The target is a HalOD1 output domain-containing protein from Halorubellus: MFHYTDEEKGWTVDAVDEPSSLTVGTEWRKVPSMAVIETVAVATDRSQLELPPLQASIEVDALDDLLTGPSVSVIYVSFRYAGTTVTIGSDRSLVVDVQ

The starting binder is an antibody Fv: VH: EVQLQESGPSLVKPSQTLSLTCSVTGDSDTRNEWSWIRKFPGNKLEYMGYISRFGDTNYHPSLKSRISITRDTSKNQYYLQLNSVTTEDTATYYCARNFGEYWGQGTSVTVSS VL: DIVLTQSPATLSVTPGDSVSLSCRASQSVYRVLHWYQQKSHESPRLLIKYARWLISGIPSRFSGSGSGTDFTLSINSVETEDFGMYFCQQEWSSPETFGGGTKLEIK

A model of the two together, with the target as the first chain:
């Protein structure tokens, strides 16, 4: 599992010797939708400009409102984007699974 | 209930290091970030920096050369160290959970000869 | 650094009045703008996160609006317990910054 450090937008990588899969975990801090784009870019080794628009995969404003808004319990949203499975929570969790 | 309490010296001499502790009770969730904020005379607030749930830090650029934020998760304590203080570091210091969801009571620190 | 300019610096009102406090950012902070109240001898208290989301336990007379550079905190029918300082804070860009504050005081 990888985790994202916000200081220089770098990644700390835990070595995992597993064939055919990559899971990146981080904490979103500012805007959930922007964190999705940034994390998927890193997880797929692409620039953000090379990714398809997130709006094609999910309603961006609805995602941001749901995850930043009030909630009695933690909300998780999972969806496919740019060849990955994204799971993001109101607890600030963000997991990108490249499969 | 989550409670935060700052502790440390109320008076520090110029050029010395200011060391403060934030003690947290009533919180067992390790997925939080912890911030230090200070309020200067005249009601100006400055966000000093934070430590993430992964232990990563982010500091205000003007403080980066002399600030350190650390933690001891086994004691549920978070620490601020500010080196080479001057009278301009006189302020009330607060710790806070996440973007200000909970704040400590604040501790007044005077930097004076 | 993103500068947050709060206006007015002081707002004198009678309980029962409705008021609006302004926070203007020097560049867009999207909706990552939070509002705090600080009464005398107390710690700041988070009122509103992400420009518009009222924090649990905060009275419904408080509301927030705006995005980008212009933000407003509104208090509908001010009560005596509402007097004090109000600060906005942006968390969009590092370093996170606060506005200079608006003092809400009794007329």
């Amino acid at each position: 599992m990888f985790h994202y450090t916000d200081e220089e937008k770098g990644w700390t990588v835990d070595a995992v010797d597993e064939p055919s899969s990559l899971t990146v975990g981080t904490e979103w801090r500012k805007v959930p939708s922007m964190a999705v784009i940034e994390t998927v870019a890193v997880a797929t080794d692409r620039s953000q400009l090379e990714l398809p628009p997130l709006q094609a995969s999910i309603e961006v404003d609805a995602l941001d409102d749901l995850l930043t808004g009030p909630s009695v319990s933690v909300i998780y949203v999972s969806f496919r984007y740019a060849g990955t499975t994204v799971t993001i929570g109101s607890d600030r969790s963000l997991v990108v699974d490249v499969q | 209930e989550v409670q935060l309490q700052e502790s440390g010296p109320s008076l520090v001499k110029p050029s010395q290091t200011l060391s403060l502790t934030c003690s947290v009770t009533g919180d067992s969730d390790t997925r939080n970030e912890w911030s230090w904020i200070r309020k200067f005379p005249g009601n100006k607030l400055e966000y000093m920096g934070y430590i993430s749930r992964f232990g990563d830090t982010n500091y205000h650029p003007s403080l980066k050369s002399r600030i350190s934020i650390t933690r001891d998760t086994s004691k549920n304590q978070y620490y601020l160290q500010l080196n080479s203080v001057t009278t301009e570091d006189t302020a009330t210091y607060y710790c806070a959970r996440n973007f200000g969801e909970y704040w400590g009571q604040g501790t007044s620190v005077t930097v004076s000869s | 650094d993103i500068v947050l300019t709060q206006s007015p610096a002081t707002l004198s009102v009678t309980p029962g009045d409705s008021v609006s406090l302004s926070c203007r950012a020097s560049q867009s902070v999207y909706r990552v703008l939070h509002w705090y109240q600080q009464k005398s001898h107390e710690s700041p208290r988070l009122l509103i996160k992400y420009a518009r989301w009222l924090i649990s336990g905060i009275p419904s007379r408080f509301s927030g609006s705006g995005s980008g550079t212009d933000f407003t905190l509104s208090i509908n029918s001010v009560e005596t317990e509402d007097f004090g300082m109000y600060f906005c804070q942006q968390e969009w860009s590092s370093p996170e910054t606060f506005g200079g504050g608006t003092k809400l005081e009794i007329k």

Binder residues are marked HC (heavy chain) or LC (light chain), and unmarked residues belong to the target. Numbering is sequential along each chain. All structures and outcomes here are computed, and none has been checked by experiment.

The site has a charged patch, formed by Glu27, Arg29, Asp91 and Arg92, that meets the HC loops and the third LC loop. The other LC loops reach Asp65 and Thr68 in a helix, and the loop residues Gly69 and Pro70 beyond. Each candidate is made from the current lead and compared with it, beginning with the starting binder.

Does HC Glu33Gln + HC Phe54Arg + LC Trp53Thr reduce the binder's affinity for the target?

Prediction: Yes, it reduces it sharply. In the current lead, HC Glu33 pairs with Arg29 and Arg92, HC Phe54 rests on His3, and LC Trp53 covers Asp65, Thr68, Gly69 and Pro70. Losing two aromatic surfaces may be costly, but the candidate cannot be placed reliably, so the cause stays open.

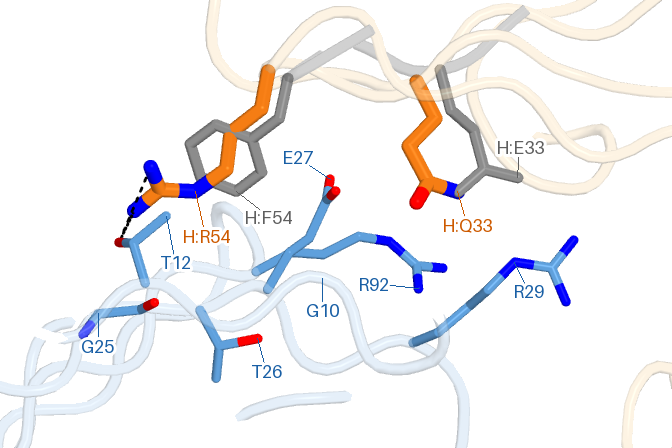
HC Phe54Arg + HC Glu33Gln near Gly25, Glu27, Arg29 and Arg92, with old side chains gray, new ones orange and target residues blue. The close-ups each come from a single predicted structure, whose polar contacts are dashed; the text goes by what most predictions agree on, which may be fewer bonds.

Is LC Tyr50Arg + LC Trp53Ile expected to strengthen or weaken binding?

Prediction: It weakens it greatly, leaving no dependable pose. LC Tyr50 hydrogen-bonds to the Lys30 backbone, and both original rings lie against Thr68. A flexible cation and a branched aliphatic group may be poor substitutes for those flat surfaces.

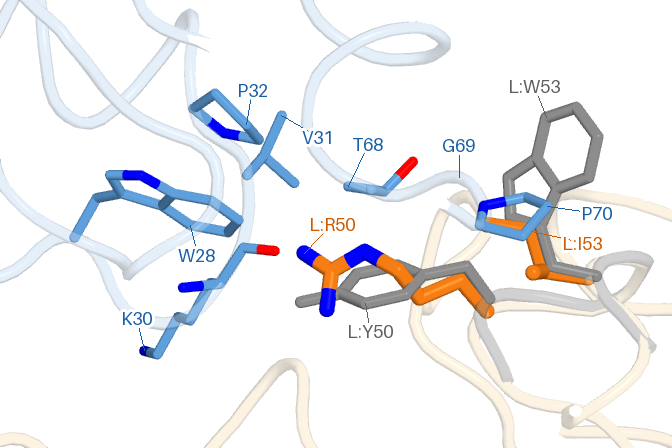
LC Tyr50Arg + LC Trp53Ile, overlaid on the earlier pose beside Lys30, Thr68, Gly69 and Pro70.

Would HC Asn58Val + LC Arg31Leu + LC Lys49Pro hurt the binder's grip?

Prediction: Yes, badly, and no credible complex emerges. HC Asn58 only grazes Glu7, as LC Lys49 does Thr68 and Gly69, while LC Arg31 forms a salt bridge with Asp65. Leucine cannot keep that bridge, and proline could distort the framework next to LC Tyr50.

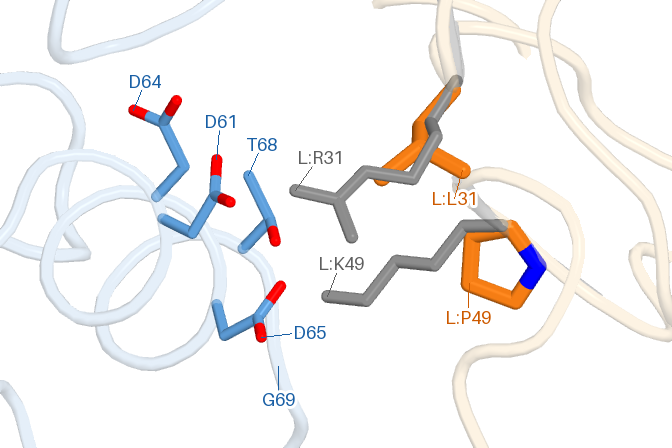
LC Arg31Leu + LC Lys49Pro, overlaid on the earlier pose beside Asp65, Thr68 and Gly69.

Does LC Tyr30Pro + LC Arg31Ser + LC Arg52Tyr reduce affinity?

Prediction: Yes, steeply. LC Tyr30 contacts Val31 and hydrogen-bonds to Asp64, and both LC arginines pair with Asp65. The new contacts are uncertain, but removing positive charge opposite this acidic stretch plausibly contributes.

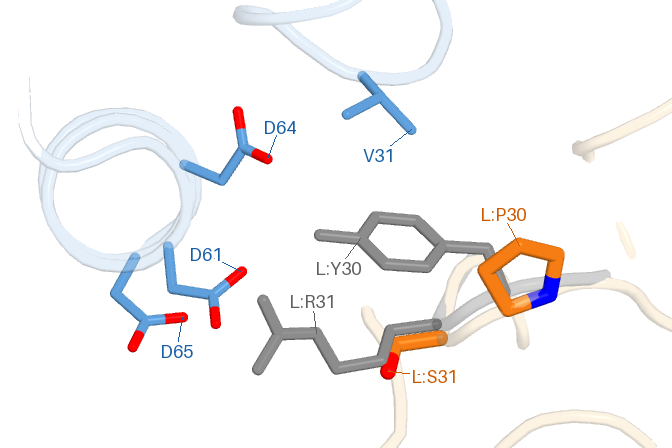
LC Arg31Ser + LC Tyr30Pro, overlaid on the earlier pose beside Val31, Asp64 and Asp65.

Should LC Tyr30Gly + LC Trp53Tyr strengthen or weaken binding?

Prediction: It weakens it severely. Glycine gives up the side chain that meets Val31 and Asp64, while tyrosine offers a smaller ring to the surface around Thr68. With no trustworthy pose, we cannot separate their effects.

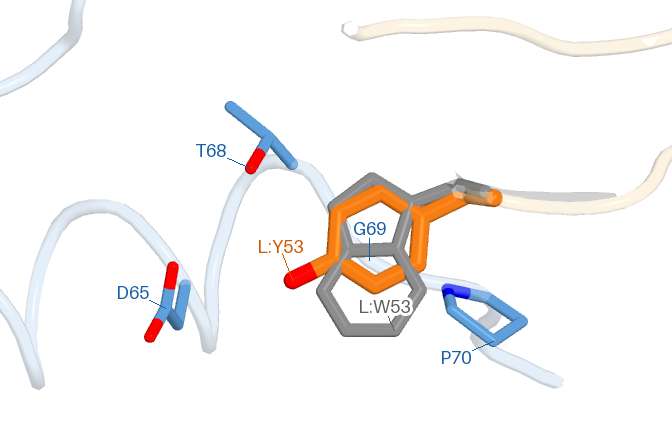
LC Trp53Tyr with Asp65, Thr68, Gly69 and Pro70.

Would HC Tyr50Phe + LC Tyr30Phe loosen the binder's hold?

Prediction: Yes, by a wide margin, and its placement becomes uncertain. HC Tyr50 lies against Arg29, and LC Tyr30 against Val31. Each loses only a hydroxyl, which may cost the bond to Asp64, but the contacts do not explain so large a drop.

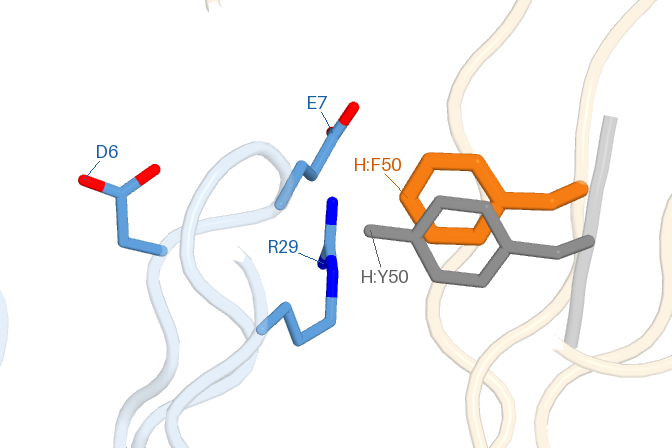
HC Tyr50Phe with Asp6, Glu7 and Arg29.

Does HC Tyr50His + HC Phe54Ala + LC Tyr50Lys lower affinity?

Prediction: Yes, drastically, with no convincing pose. The original rings meet Arg29, His3 and Thr68, respectively. Reduced packing may be responsible, and the new lysine could also be unwelcome near Lys30 and Arg92.

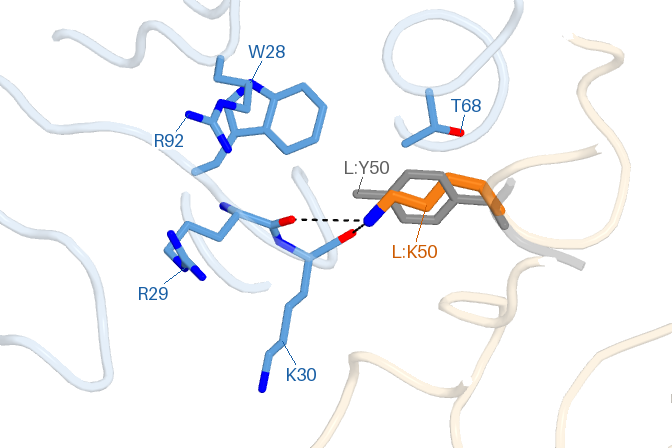
LC Tyr50Lys with Trp28, Lys30, Thr68 and Arg92.

Is HC Arg53Lys + HC Phe99Tyr + LC Arg31Phe expected to strengthen or weaken binding?

Prediction: It weakens it greatly. HC Arg53 pairs with Glu27, HC Phe99 leans on Arg92, and LC Arg31 pairs with Asp65. The HC replacements are conservative and the LC one removes a charge, but without a reliable complex none can be singled out.

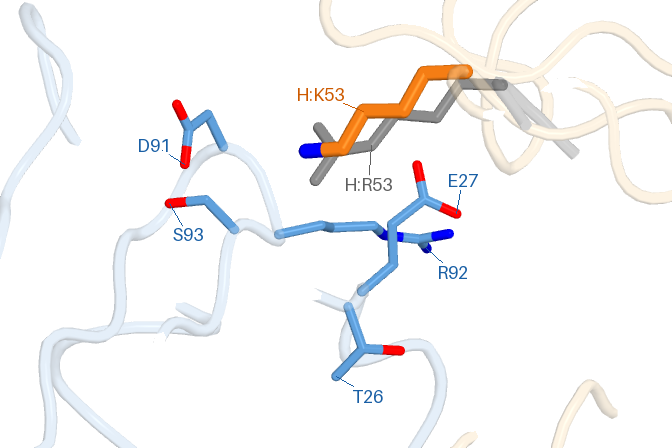
HC Arg53Lys with Glu27, Asp91 and Arg92.

Would HC Tyr50Arg + HC Phe99Leu hurt the binder's grip?

Prediction: No, binding should hold about steady, and the starting binder remains the current lead. HC Arg50 keeps the contact with Arg29 and gains a salt bridge to Glu7, but brings like charges together. HC Leu99 only brushes Arg92, and LC Tyr50 loses its bond to the Lys30 backbone. The gain and the losses may cancel.

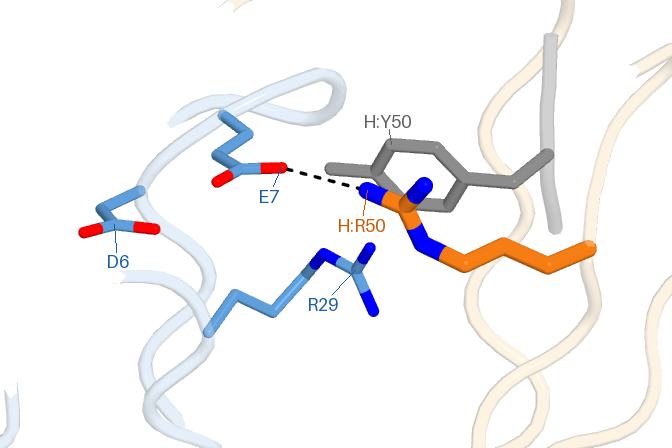
HC Tyr50Arg with Asp6, Glu7 and Arg29.

Does HC Glu33Gln + LC Tyr30Asp reduce affinity?

Prediction: No, it raises it, and this candidate becomes the current lead. Neutral HC Gln33 gives up the salt bridges to Arg29 and Arg92, but also removes a negative charge beside Glu27. LC Asp30 makes no lasting contact in place of those with Val31 and Asp64. Elsewhere, HC Arg53 gains a backbone hydrogen bond to Glu27 and a salt bridge to Asp91, and HC Phe54 reaches Gly25. Relieving repulsion may help that loop settle, though neither replacement is tested alone, and HC Glu33Gln also appears in the much weaker first candidate.

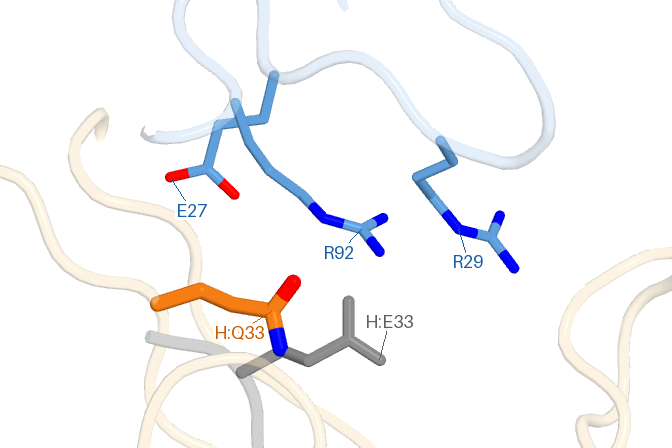
HC Glu33Gln with Glu27, Arg29 and Arg92.

Should HC Thr30Ser + HC Trp34Leu + LC Trp53Tyr strengthen or weaken binding?

Prediction: It strengthens it, and all three replacements join the current lead. LC Tyr53 still covers Thr68, Gly69 and Pro70, but hydrogen-bonds to Asp65 where tryptophan bonds to Thr68. Neither HC position holds the target before or after, so any effect there is probably indirect. HC Gln33 and HC Phe99 now press against Glu27, while the salt bridges from HC Arg31 to Asp91 and HC Arg53 to Glu27 disappear. The same tyrosine fares poorly alongside LC Tyr30Gly, so its company seems to matter.

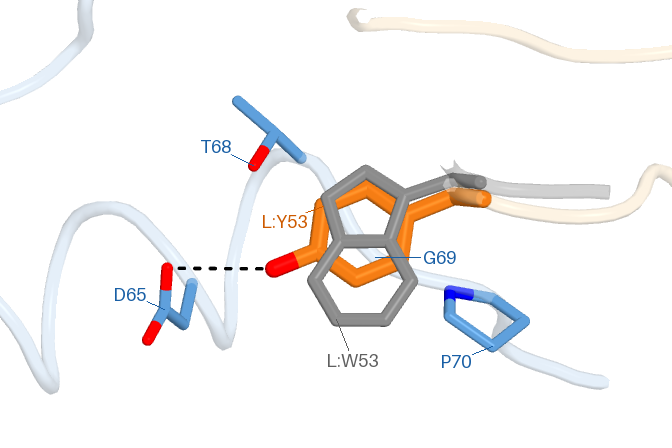
LC Trp53Tyr with Asp65, Thr68, Gly69 and Pro70.

Would HC Asn32His + LC Ile55Met loosen the binder's hold?

Prediction: No, binding should stay about the same, and the current lead is kept. Neither position engages the target steadily with either side chain. LC Lys49 loses a hydrogen bond to the Gly69 backbone, apparently at little cost.

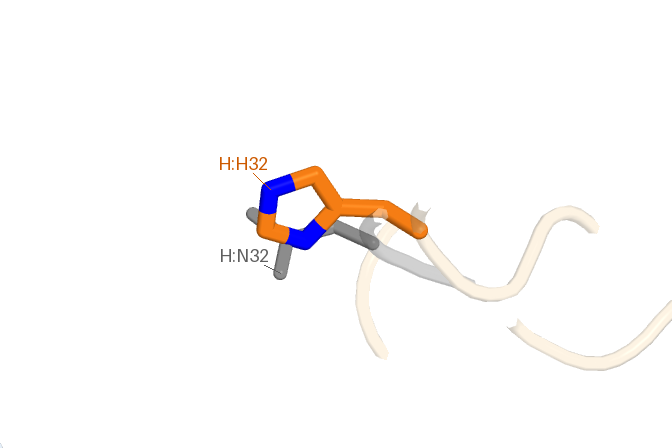
HC Asn32His, with no target residue near enough to draw.

Does HC Gln33His + LC Asp30Ile + LC Leu54Trp lower affinity?

Prediction: Yes, it lowers it, and the candidate is dropped. HC His33 adds a hydrogen bond to Glu27, LC Trp54 turns a glancing contact with Pro70 into packing, and LC Ile30 loses a faint touch on Val31. Elsewhere, HC Phe54 trades His3 for Thr12, and HC Asp56 releases Met1 and His3. Those losses at the target's N-terminus may outweigh the local gains.

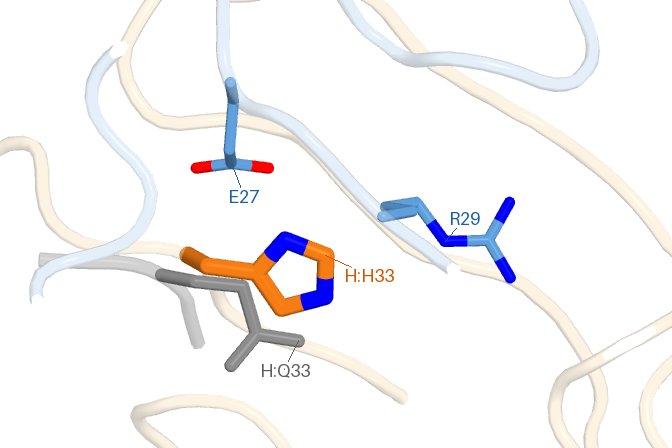
HC Gln33His with Glu27 and Arg29.

Is LC Glu91Tyr + LC Trp92Asp expected to strengthen or weaken binding?

Prediction: It weakens it severely, leaving no reliable pose. In the current lead, LC Glu91 forms salt bridges with Arg29 and Arg92, and LC Trp92 lies against Lys30 and Met34. Tyrosine lacks the charge and aspartate lacks the broad nonpolar face, so either could be responsible.

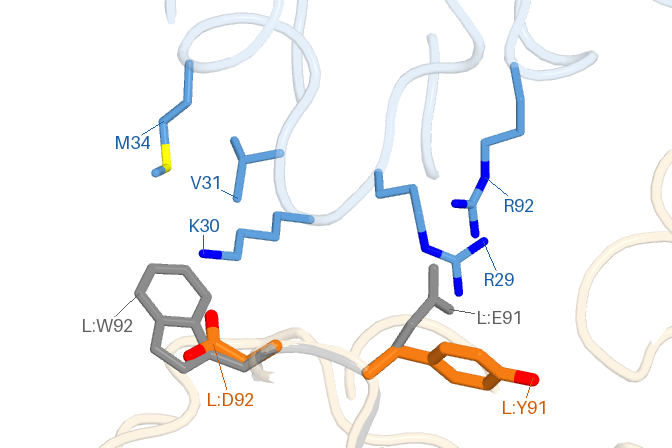
LC Glu91Tyr + LC Trp92Asp, overlaid on the earlier pose beside Arg29, Lys30, Met34 and Arg92.

Would LC Tyr50Phe + LC Tyr53Arg hurt the binder's grip?

Prediction: Yes, greatly, and the pose shifts. LC Phe50 touches Trp28, Thr68 and Arg92, but lacks tyrosine's hydrogen bonds to Arg92 and the Lys30 backbone. LC Arg53 keeps Gly69 but leaves Asp65, Thr68 and Pro70 for Ser71 and the Leu67 backbone. HC Gln33 loses Glu27, and HC Asp56 loses Met1 and His3, suggesting that one or both tyrosines help orient the whole binder.

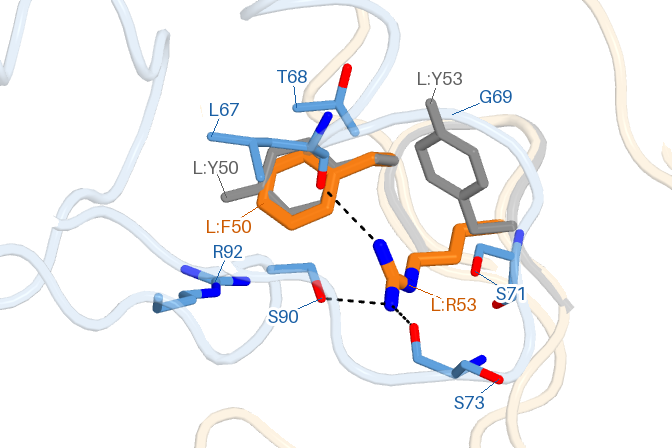
LC Tyr53Arg + LC Tyr50Phe near Leu67, Thr68, Gly69, Ser71 and Arg92, with the old binder overlaid on the new pose.

The best design overall carries HC Thr30Ser + HC Glu33Gln + HC Trp34Leu + LC Tyr30Asp + LC Trp53Tyr. It is predicted to bind far better than the starting binder, with moderate confidence in its modelled interface.

Its sequence is: VH: EVQLQESGPSLVKPSQTLSLTCSVTGDSDSRNQLSWIRKFPGNKLEYMGYISRFGDTNYHPSLKSRISITRDTSKNQYYLQLNSVTTEDTATYYCARNFGEYWGQGTSVTVSS VL: DIVLTQSPATLSVTPGDSVSLSCRASQSVDRVLHWYQQKSHESPRLLIKYARYLISGIPSRFSGSGSGTDFTLSINSVETEDFGMYFCQQEWSSPETFGGGTKLEIK

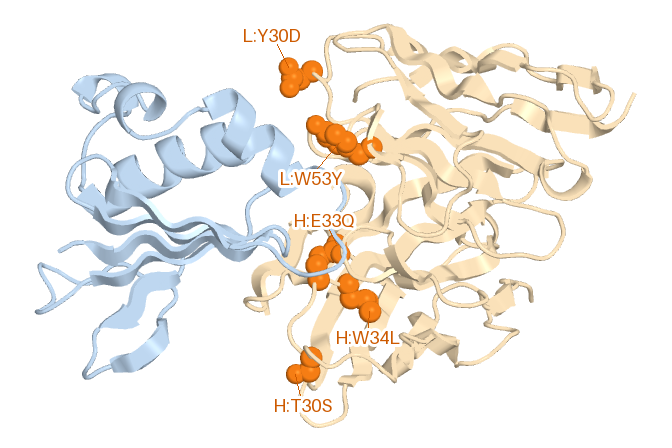
The final complex, with the target pale blue, the binder pale orange and side chains that differ from the start as orange spheres.

So what does this target want from a binder? At the charged patch, the predictions favor acids at LC 91 and LC 96 facing Arg29, with neutral glutamine at HC 33 beside Glu27. Aromatic side chains supply much of the packing: HC Tyr50 and HC Phe99 against the target's arginines, HC Phe54 across His3 and Gly25 to Glu27, and LC Trp92 against Lys30 and Met34. HC Arg53 holds Glu27 and Asp91, and HC Asp56 holds the N-terminus. At LC 50 and LC 53, the favored side chains are rings that also hydrogen-bond, both tyrosines in the best design.

The predictions argue against candidates that remove those LC rings, replace LC Glu91 and LC Trp92 together, or gain local contacts while releasing His3. Because every candidate combines replacements, these preferences are firmer for the combinations than for any single residue.